User: What is the target, and where does the binder sit?

Reply: It is a tail fiber protein from an unclassified Caudoviricetes phage. The site centers on a loop rich in glycine and serine and the short helical stretch after it, with hydrophobic and charged side chains nearby.

User: Here is the target: MAFTGIHAVSAYAGLKGFNNSTQQLLGSAEWSDNLTAAGTSAKKAGSSGAPASYGKPVIRFYAAADSWVVVGKPSVININTGARHFVKALEHYDIGVDFGDTFAWTPVV

And the starting minibinder, of 73 residues: ERGRFLRELDRFLASYTQEDMNDIREGAKENPEMFRRRARDELRDIREDGGPPSRRLRRYIREIEEILREIDQ

A model of the two together, with the target as the first chain:
Amino acid sequence: MAFTGIHAVSAYAGLKGFNNSTQQLLGSAEWSDNLTAAGTSAKKAGSSGAPASYGKPVIRFYAAADSWVVVGKPSVININTGARHFVKALEHYDIGVDFGDTFAWTPVV
Amino acid sequence: ERGRFLRELDRFLASYTQEDMNDIREGAKENPEMFRRRARDELRDIREDGGPPSRRLRRYIREIEEILREIDQ
């Protein structure tokens, strides 16, 4: 079956990831999720627990097609607002997030 | 380099709020086995750094040790 949709993995990247580095080595995956239709993931960053030296969590995205992504608390994120990340097809894209953040995704038409 | 880790951690903690500490505590309750391993590794790294901890870092260490006691029981 061909890869479709978006794959997301959440992990910690240490204190350097907090300081807005654009490319980090991710630690062990806390969870991963695959969405095959536009929508919002049920997974939340930081759910595996870590002390402060692990930094804030990161979500790494890999989409089959050019896509829009937004991150934040489930109650406030909206993929249709202007505060979205463009995720190029078949290219890893990392976003630093806060505890409890999730993501919403939709492919670019 | 001696003291580097403690200075970086202290700088990071300077932006921490009570909500951030509550988040750490909630994560520890959700996955106590994982938190225990990671927190013990962090405390070891702090001890082995060789630099003096700030007052803020000492308070943080006490909070981590308290969380560890809570999940060990």
């Amino acid at each position: 079956m061909a890869f479709t949709g978006i794959h997301a993995v959440s992990a910690y990247a240490g204190l350097k990831g907090f300081n807005n580095s654009t490319q980090q080595l991710l630690g062990s995956a806390e969870w991963s999720d695959n969405l095959t239709a536009a929508g919002t993931s049920a997974k939340k960053a930081g759910s595996s627990g870590a002390p402060a030296s692990y930094g804030k969590p990161v979500i790494r995205f890999y989409a089959a097609a050019d896509s829009w992504v937004v991150v934040g608390k489930p109650s406030v994120i909206n993929i249709n607002t202007g505060a979205r990340h463009f995720v190029k097809a078949l290219e890893h894209y990392d976003i630093g997030v806060d505890f409890g953040d999730t993501f919403a995704w939709t492919p670019v038409v | 380099e001696r003291g580097r880790f403690l200075r970086e951690l202290d700088r990071f903690l300077a932006s921490y709020t009570q909500e951030d500490m509550n988040d750490i505590r909630e994560g520890a309750k959700e996955n106590p086995e994982m938190f225990r391993r990671r927190a013990r590794d962090e405390l070891r790294d702090i001890r082995e750094d060789g630099g003096p901890p700030s007052r803020r870092l000492r308070r943080y260490i006490r909070e981590i040790e308290e969380i560890l006691r809570e999940i060990d029981q």

How should I read the results?

Reply: All structures and outcomes here are computed, and none is measured. Each round changes the binder and is compared with the working design, the best so far.

User: Round 1 changes aspartate 23 to phenylalanine and methionine 34 to lysine. What happens?

Reply: Asp23 rests against target Phe99, while Met34 grazes target Ser48 and Gly49. The pair gives a predicted gain and is kept. Phe23 covers target Gly46, Ser47, Phe99 and Gly100, whereas Lys34 only brushes target Glu30. The ring's broader packing may help, but this round cannot separate the changes.

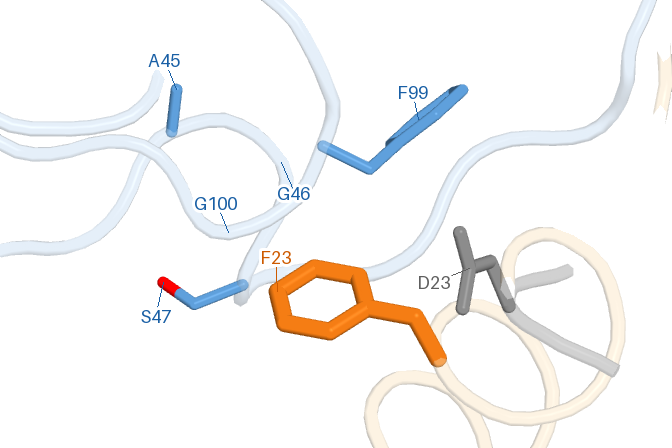
Aspartate 23 to phenylalanine near target Ser47 and Phe99, with the old side chain gray, the new one orange and target residues blue. The close-ups each come from a single predicted structure, whose polar contacts are dashed; a bond that most other predictions lack is treated as absent in the text.

User: What about arginine 38 to valine in round 2?

Reply: Arg38 forms a salt bridge with target Glu30, hydrogen bonds to the target's Gly49 backbone and lies against its Pro51 and Tyr54. The change is predicted to weaken binding, so arginine stays. Valine keeps the packing but can make neither polar contact, which probably explains the loss.

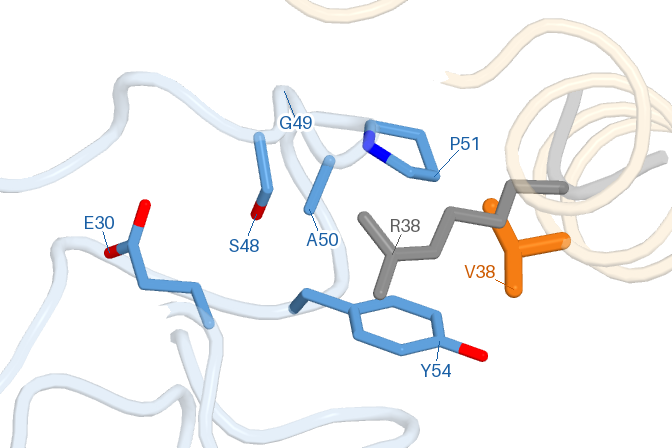
Arginine 38 to valine, with target Glu30, Pro51 and Tyr54.

User: Round 3 pairs phenylalanine 35 to aspartate with tyrosine 60 to histidine.

Reply: Phe35 skims target Gly49, Ala50 and Pro51, and Tyr60 touches target Ala52 and hydrogen bonds to its backbone. The predicted loss is large, and both changes are dropped. The variant cannot be placed reliably. A charge beside a nonpolar patch could be costly, as could a shorter reach toward Ala52.

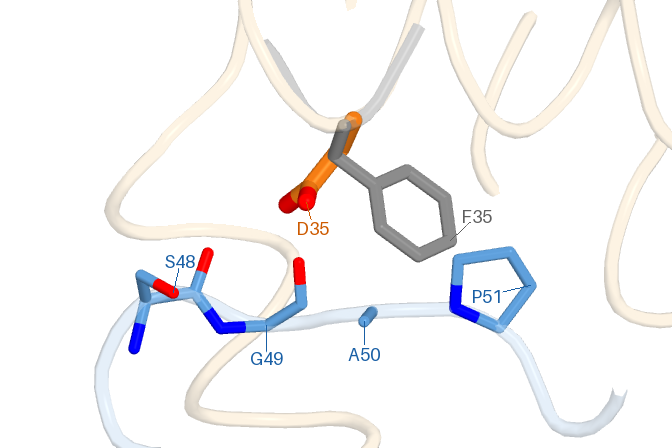
Phenylalanine 35 to aspartate, overlaid on the earlier design's pose near target Ala50 and Pro51.

User: And round 4, glutamate 1 to serine with glycine 27 to threonine?

Reply: Glu1 has no lasting target contact, and Gly27 hardly reaches target Ser47, Ser48 and Gly49. This combination is computed to be favorable and becomes the working design. Ser1 makes no steady contact either, but Thr27 meets target Ser47, and binder Phe35 settles onto target Ala50 and Pro51. A closer fit along the loop is plausible, though neither change is tested alone.

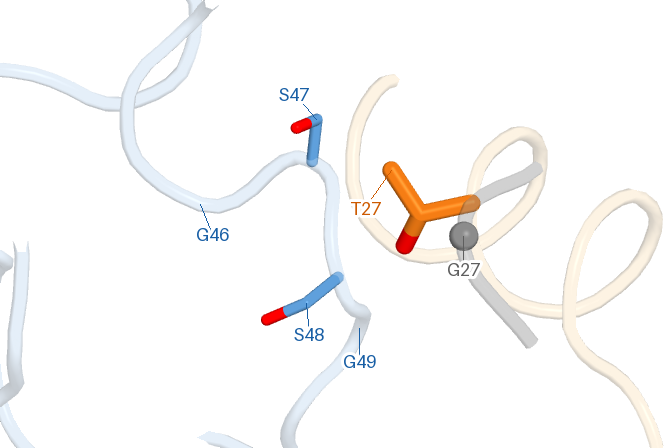
Glycine 27 to threonine beside target Ser47 and Ser48.

User: Round 5 takes arginine 38 to methionine and glutamate 42 to phenylalanine.

Reply: Arg38 now also touches target Ala50 and hydrogen bonds to target Tyr54. Glu42 lies against target Pro51 and hydrogen bonds to the side chain and backbone of target Ser53. The variant is far inferior by the score and is discarded. No dependable binding arrangement emerges, perhaps because neither nonpolar replacement can supply those polar bonds.

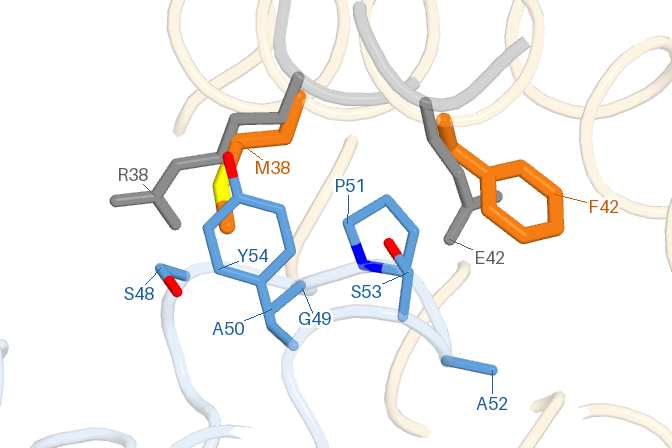
Arginine 38 to methionine and glutamate 42 to phenylalanine, with target Pro51, Ser53 and Tyr54.

User: How does tyrosine 16 to methionine fare in round 6?

Reply: Binder Tyr16 contacts target Ala52 and Phe99. The change is predicted to boost binding and is carried forward. Met16 only grazes those residues, but binder Phe12, Asn31 and Phe35 gain contact with target Phe99, Ser48 and Gly49, respectively, while Arg38 loses its bond to the target backbone. A slimmer, flexible side chain may let the rest of the binder settle.

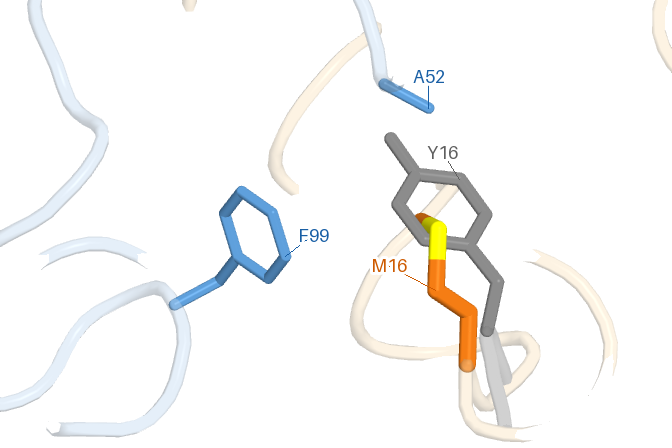
Tyrosine 16 to methionine near target Ala52 and Phe99.

User: Round 7 is leucine 9 to tryptophan.

Reply: Leu9, in the first helix, nestles against target Leu15, Ala52 and Ser53. Tryptophan is predicted to diminish binding sharply, so leucine remains. Trp9 touches the same residues, but binder Phe5 loses target Leu15 and Ser53. The bulky ring probably disturbs nearby packing, outweighing a regained salt bridge from binder Asp20 to target Lys56.

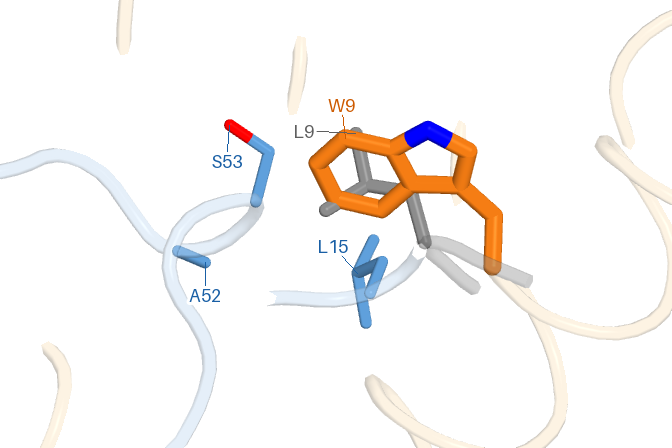
Leucine 9 to tryptophan among target Leu15, Ala52 and Ser53.

User: What does phenylalanine 12 to lysine do in round 8?

Reply: Phe12, on the same helix, touches target Leu15, Phe18, Ala52, Gly55, Lys56 and Phe99. The result is a predicted loss, and the change is dropped. Lys12 reaches only target Ser53 and Gly55, hydrogen bonding to the serine's backbone. That seems a poor trade for a ring among hydrophobic neighbors.

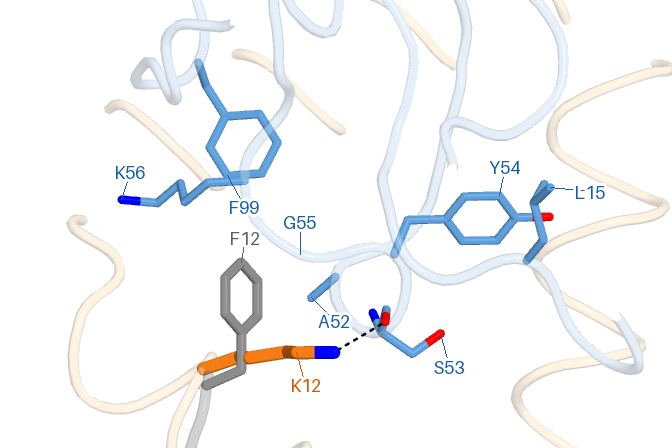
Phenylalanine 12 to lysine, with target Leu15, Ser53 and Phe99.

User: And glutamate 8 to methionine in round 9?

Reply: Glu8 leans on target Leu15. Predicted binding is essentially unchanged, so the working design keeps glutamate. Met8 retains that contact and adds target Lys16, apparently to little effect.

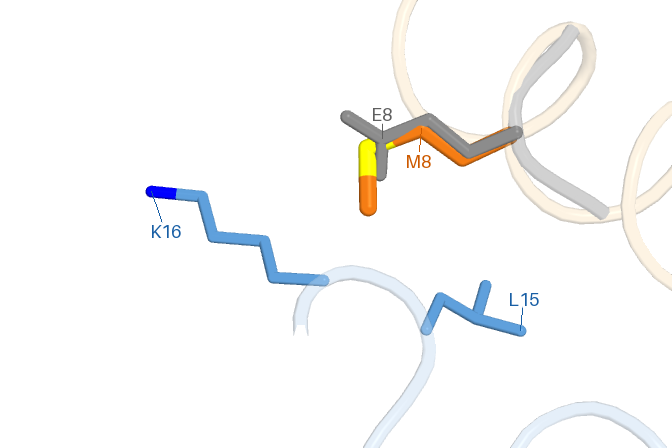
Glutamate 8 to methionine beside target Leu15 and Lys16.

User: Round 10 combines threonine 27 to glycine with arginine 38 to leucine.

Reply: Thr27 sits against target Ser47, and Arg38 bonds with target Glu30 and Tyr54. The pair is computed to be strongly unfavorable and is set aside. Gly27 scarcely meets the target loop, while Leu38 keeps arginine's packing without its salt bridge or hydrogen bond. Both losses may contribute.

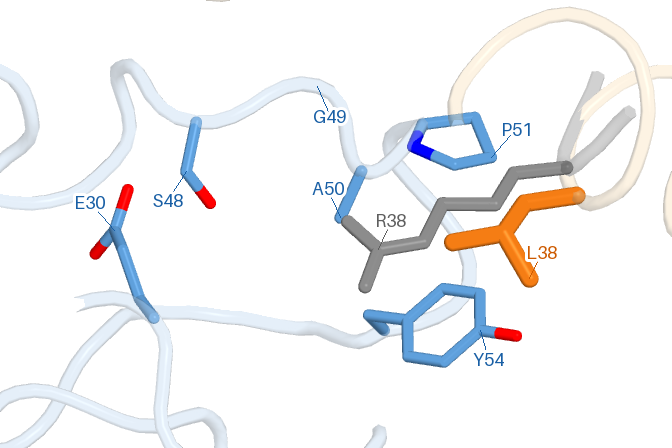
Arginine 38 to leucine near target Glu30, Ala50 and Tyr54.

User: What about phenylalanine 23 to aspartate in round 11?

Reply: Phe23, in the second helix, spreads across target Lys44, Gly46, Ser47, Phe99 and Gly100. Reverting it is predicted to weaken binding greatly, so the ring stays. Asp23 keeps only Phe99 from that patch and adds a salt bridge to target Lys73. This isolates position 23 and suggests that broad packing matters more here than a charge pair.

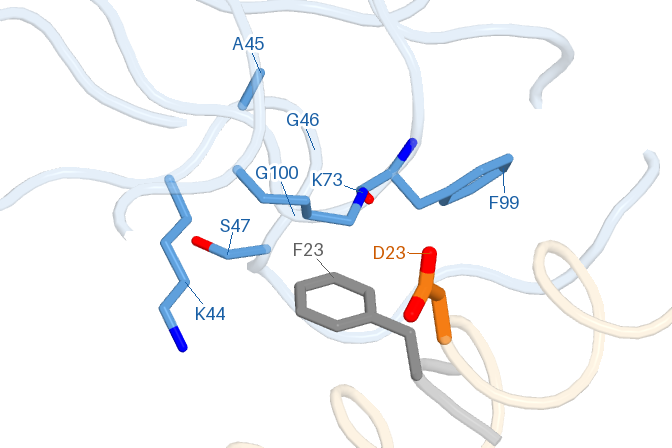
Phenylalanine 23 to aspartate, with target Lys44, Lys73 and Phe99.

User: Round 12 changes asparagine 31 to lysine and arginine 38 to phenylalanine.

Reply: Asn31, in a binder loop, hydrogen bonds to the target's Ser47 backbone and touches its Ser48, while Arg38 engages target Glu30 and Tyr54. A large predicted loss follows, and neither change is kept. The binder shifts, with Lys31 touching only target Ser48 and Phe38 lying on target Gly49, Ala50 and Pro51. Missing polar bonds at either position could be responsible.

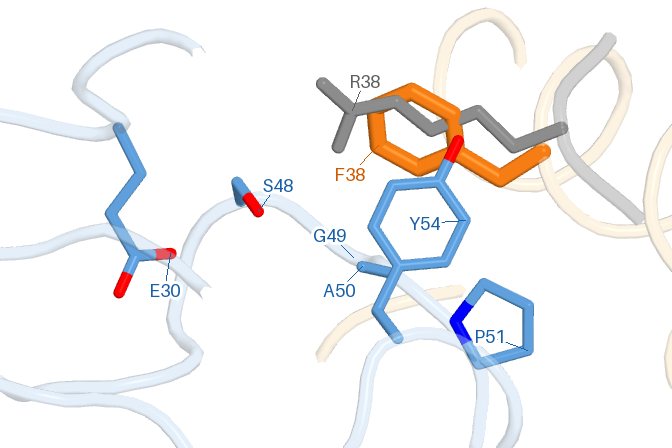
Arginine 38 to phenylalanine near target Glu30, Gly49 and Pro51.

User: And round 13, phenylalanine 23 to aspartate with arginine 38 to tryptophan?

Reply: Phe23 covers the patch around target Phe99, and Arg38 pairs with target Glu30. By the score this is far inferior, so the working design stands. The variant's placement is too uncertain to read contacts from, but the result fits the earlier losses at each position.

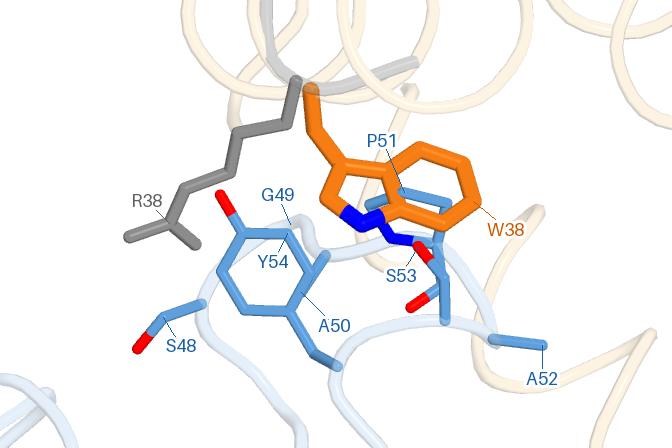
Arginine 38 to tryptophan, overlaid on the earlier design's pose near target Pro51 and Tyr54.

User: Round 14 is phenylalanine 12 to isoleucine.

Reply: Phe12 spans the patch that includes target Leu15, Phe18 and Phe99. Isoleucine is computed to be unfavorable and is not adopted. It touches only target Ser53 and Gly55, and binder Leu9 loses target Leu15, although binder Asp41 and Asp45 gain salt bridges to target Lys16. Hydrophobicity alone seems insufficient without the ring's reach and shape.

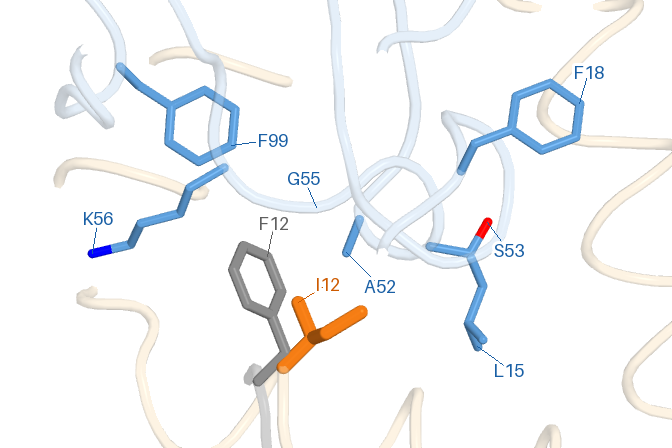
Phenylalanine 12 to isoleucine among target Leu15, Phe18 and Gly55.

User: How about leucine 9 to asparagine with glutamate 42 to histidine in round 15?

Reply: Leu9 contacts target Leu15, Ala52 and Ser53, and Glu42 hydrogen bonds to that serine. Together the changes are predicted to diminish binding severely and are rejected. No trustworthy fit is found. Lost hydrophobic packing, lost hydrogen bonds or both could explain it.

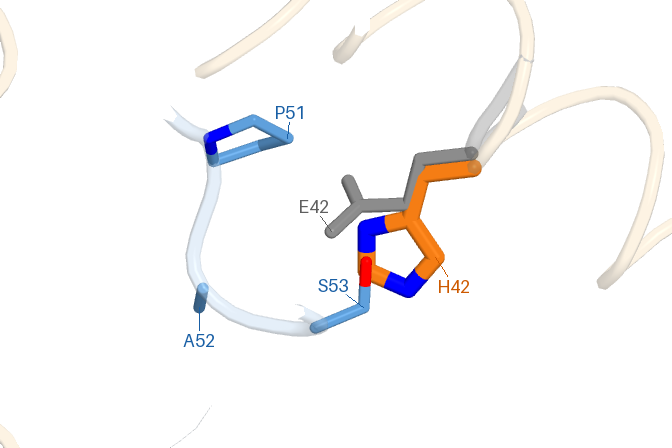
Glutamate 42 to histidine, overlaid on the earlier design's pose beside target Pro51, Ala52 and Ser53.

User: Round 16 pairs methionine 16 to isoleucine with arginine 38 to glutamine.

Reply: Met16 brushes target Ala52 and Phe99, while Arg38 contacts target Glu30, Ala50, Pro51 and Tyr54. This gives a predicted loss and is dropped. Ile16 grazes target Lys56 and Phe99, Gln38 only rests on target Pro51 and Tyr54, and binder Phe35 loses target Gly49 and Ala50. Glutamine's lack of charge may matter, though isoleucine could share the blame.

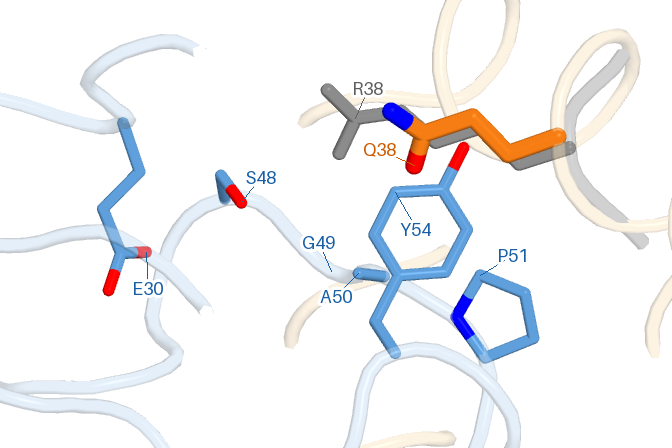
Arginine 38 to glutamine, with target Glu30, Pro51 and Tyr54.

User: Which design comes out best?

Reply: The working design from round 6 does, far superior to the start by the score and with a confidently predicted interface. It carries glutamate 1 to serine, tyrosine 16 to methionine, aspartate 23 to phenylalanine, glycine 27 to threonine and methionine 34 to lysine.

Its sequence is: SRGRFLRELDRFLASMTQEDMNFIRETAKENPEKFRRRARDELRDIREDGGPPSRRLRRYIREIEEILREIDQ

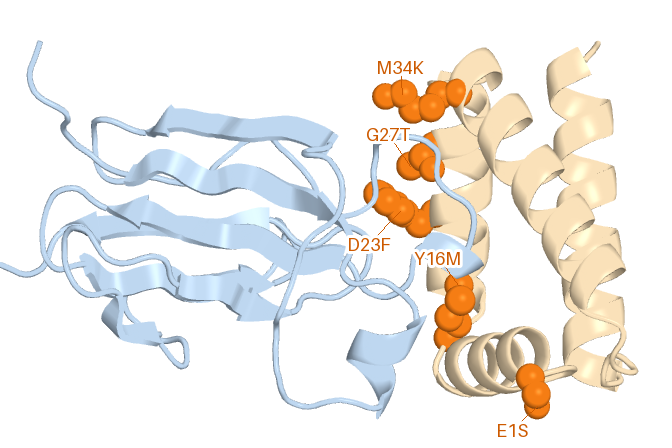
The whole final complex, with the target pale blue, the binder pale orange and side chains that differ from the start as orange spheres.

User: What does this target want from a binder?

Reply: The predictions favor phenylalanine at binder position 12, against target Leu15, Phe18 and Phe99, and at 23, between Phe99 and the target loop. They favor leucine over bulky tryptophan at 9, and arginine at 38, where it both packs and reaches target Glu30. Methionine is preferred to tyrosine at 16, while position 8 appears tolerant.

Support for binder Thr27, Asn31, Phe35, Glu42 and Tyr60 comes only from paired changes, but it favors keeping their packing and hydrogen bonds along the target from Ser47 to Ser53. The predictions argue against charged replacements for the rings at 12 and 23, a short branched side chain at 12, and an uncharged one at 38.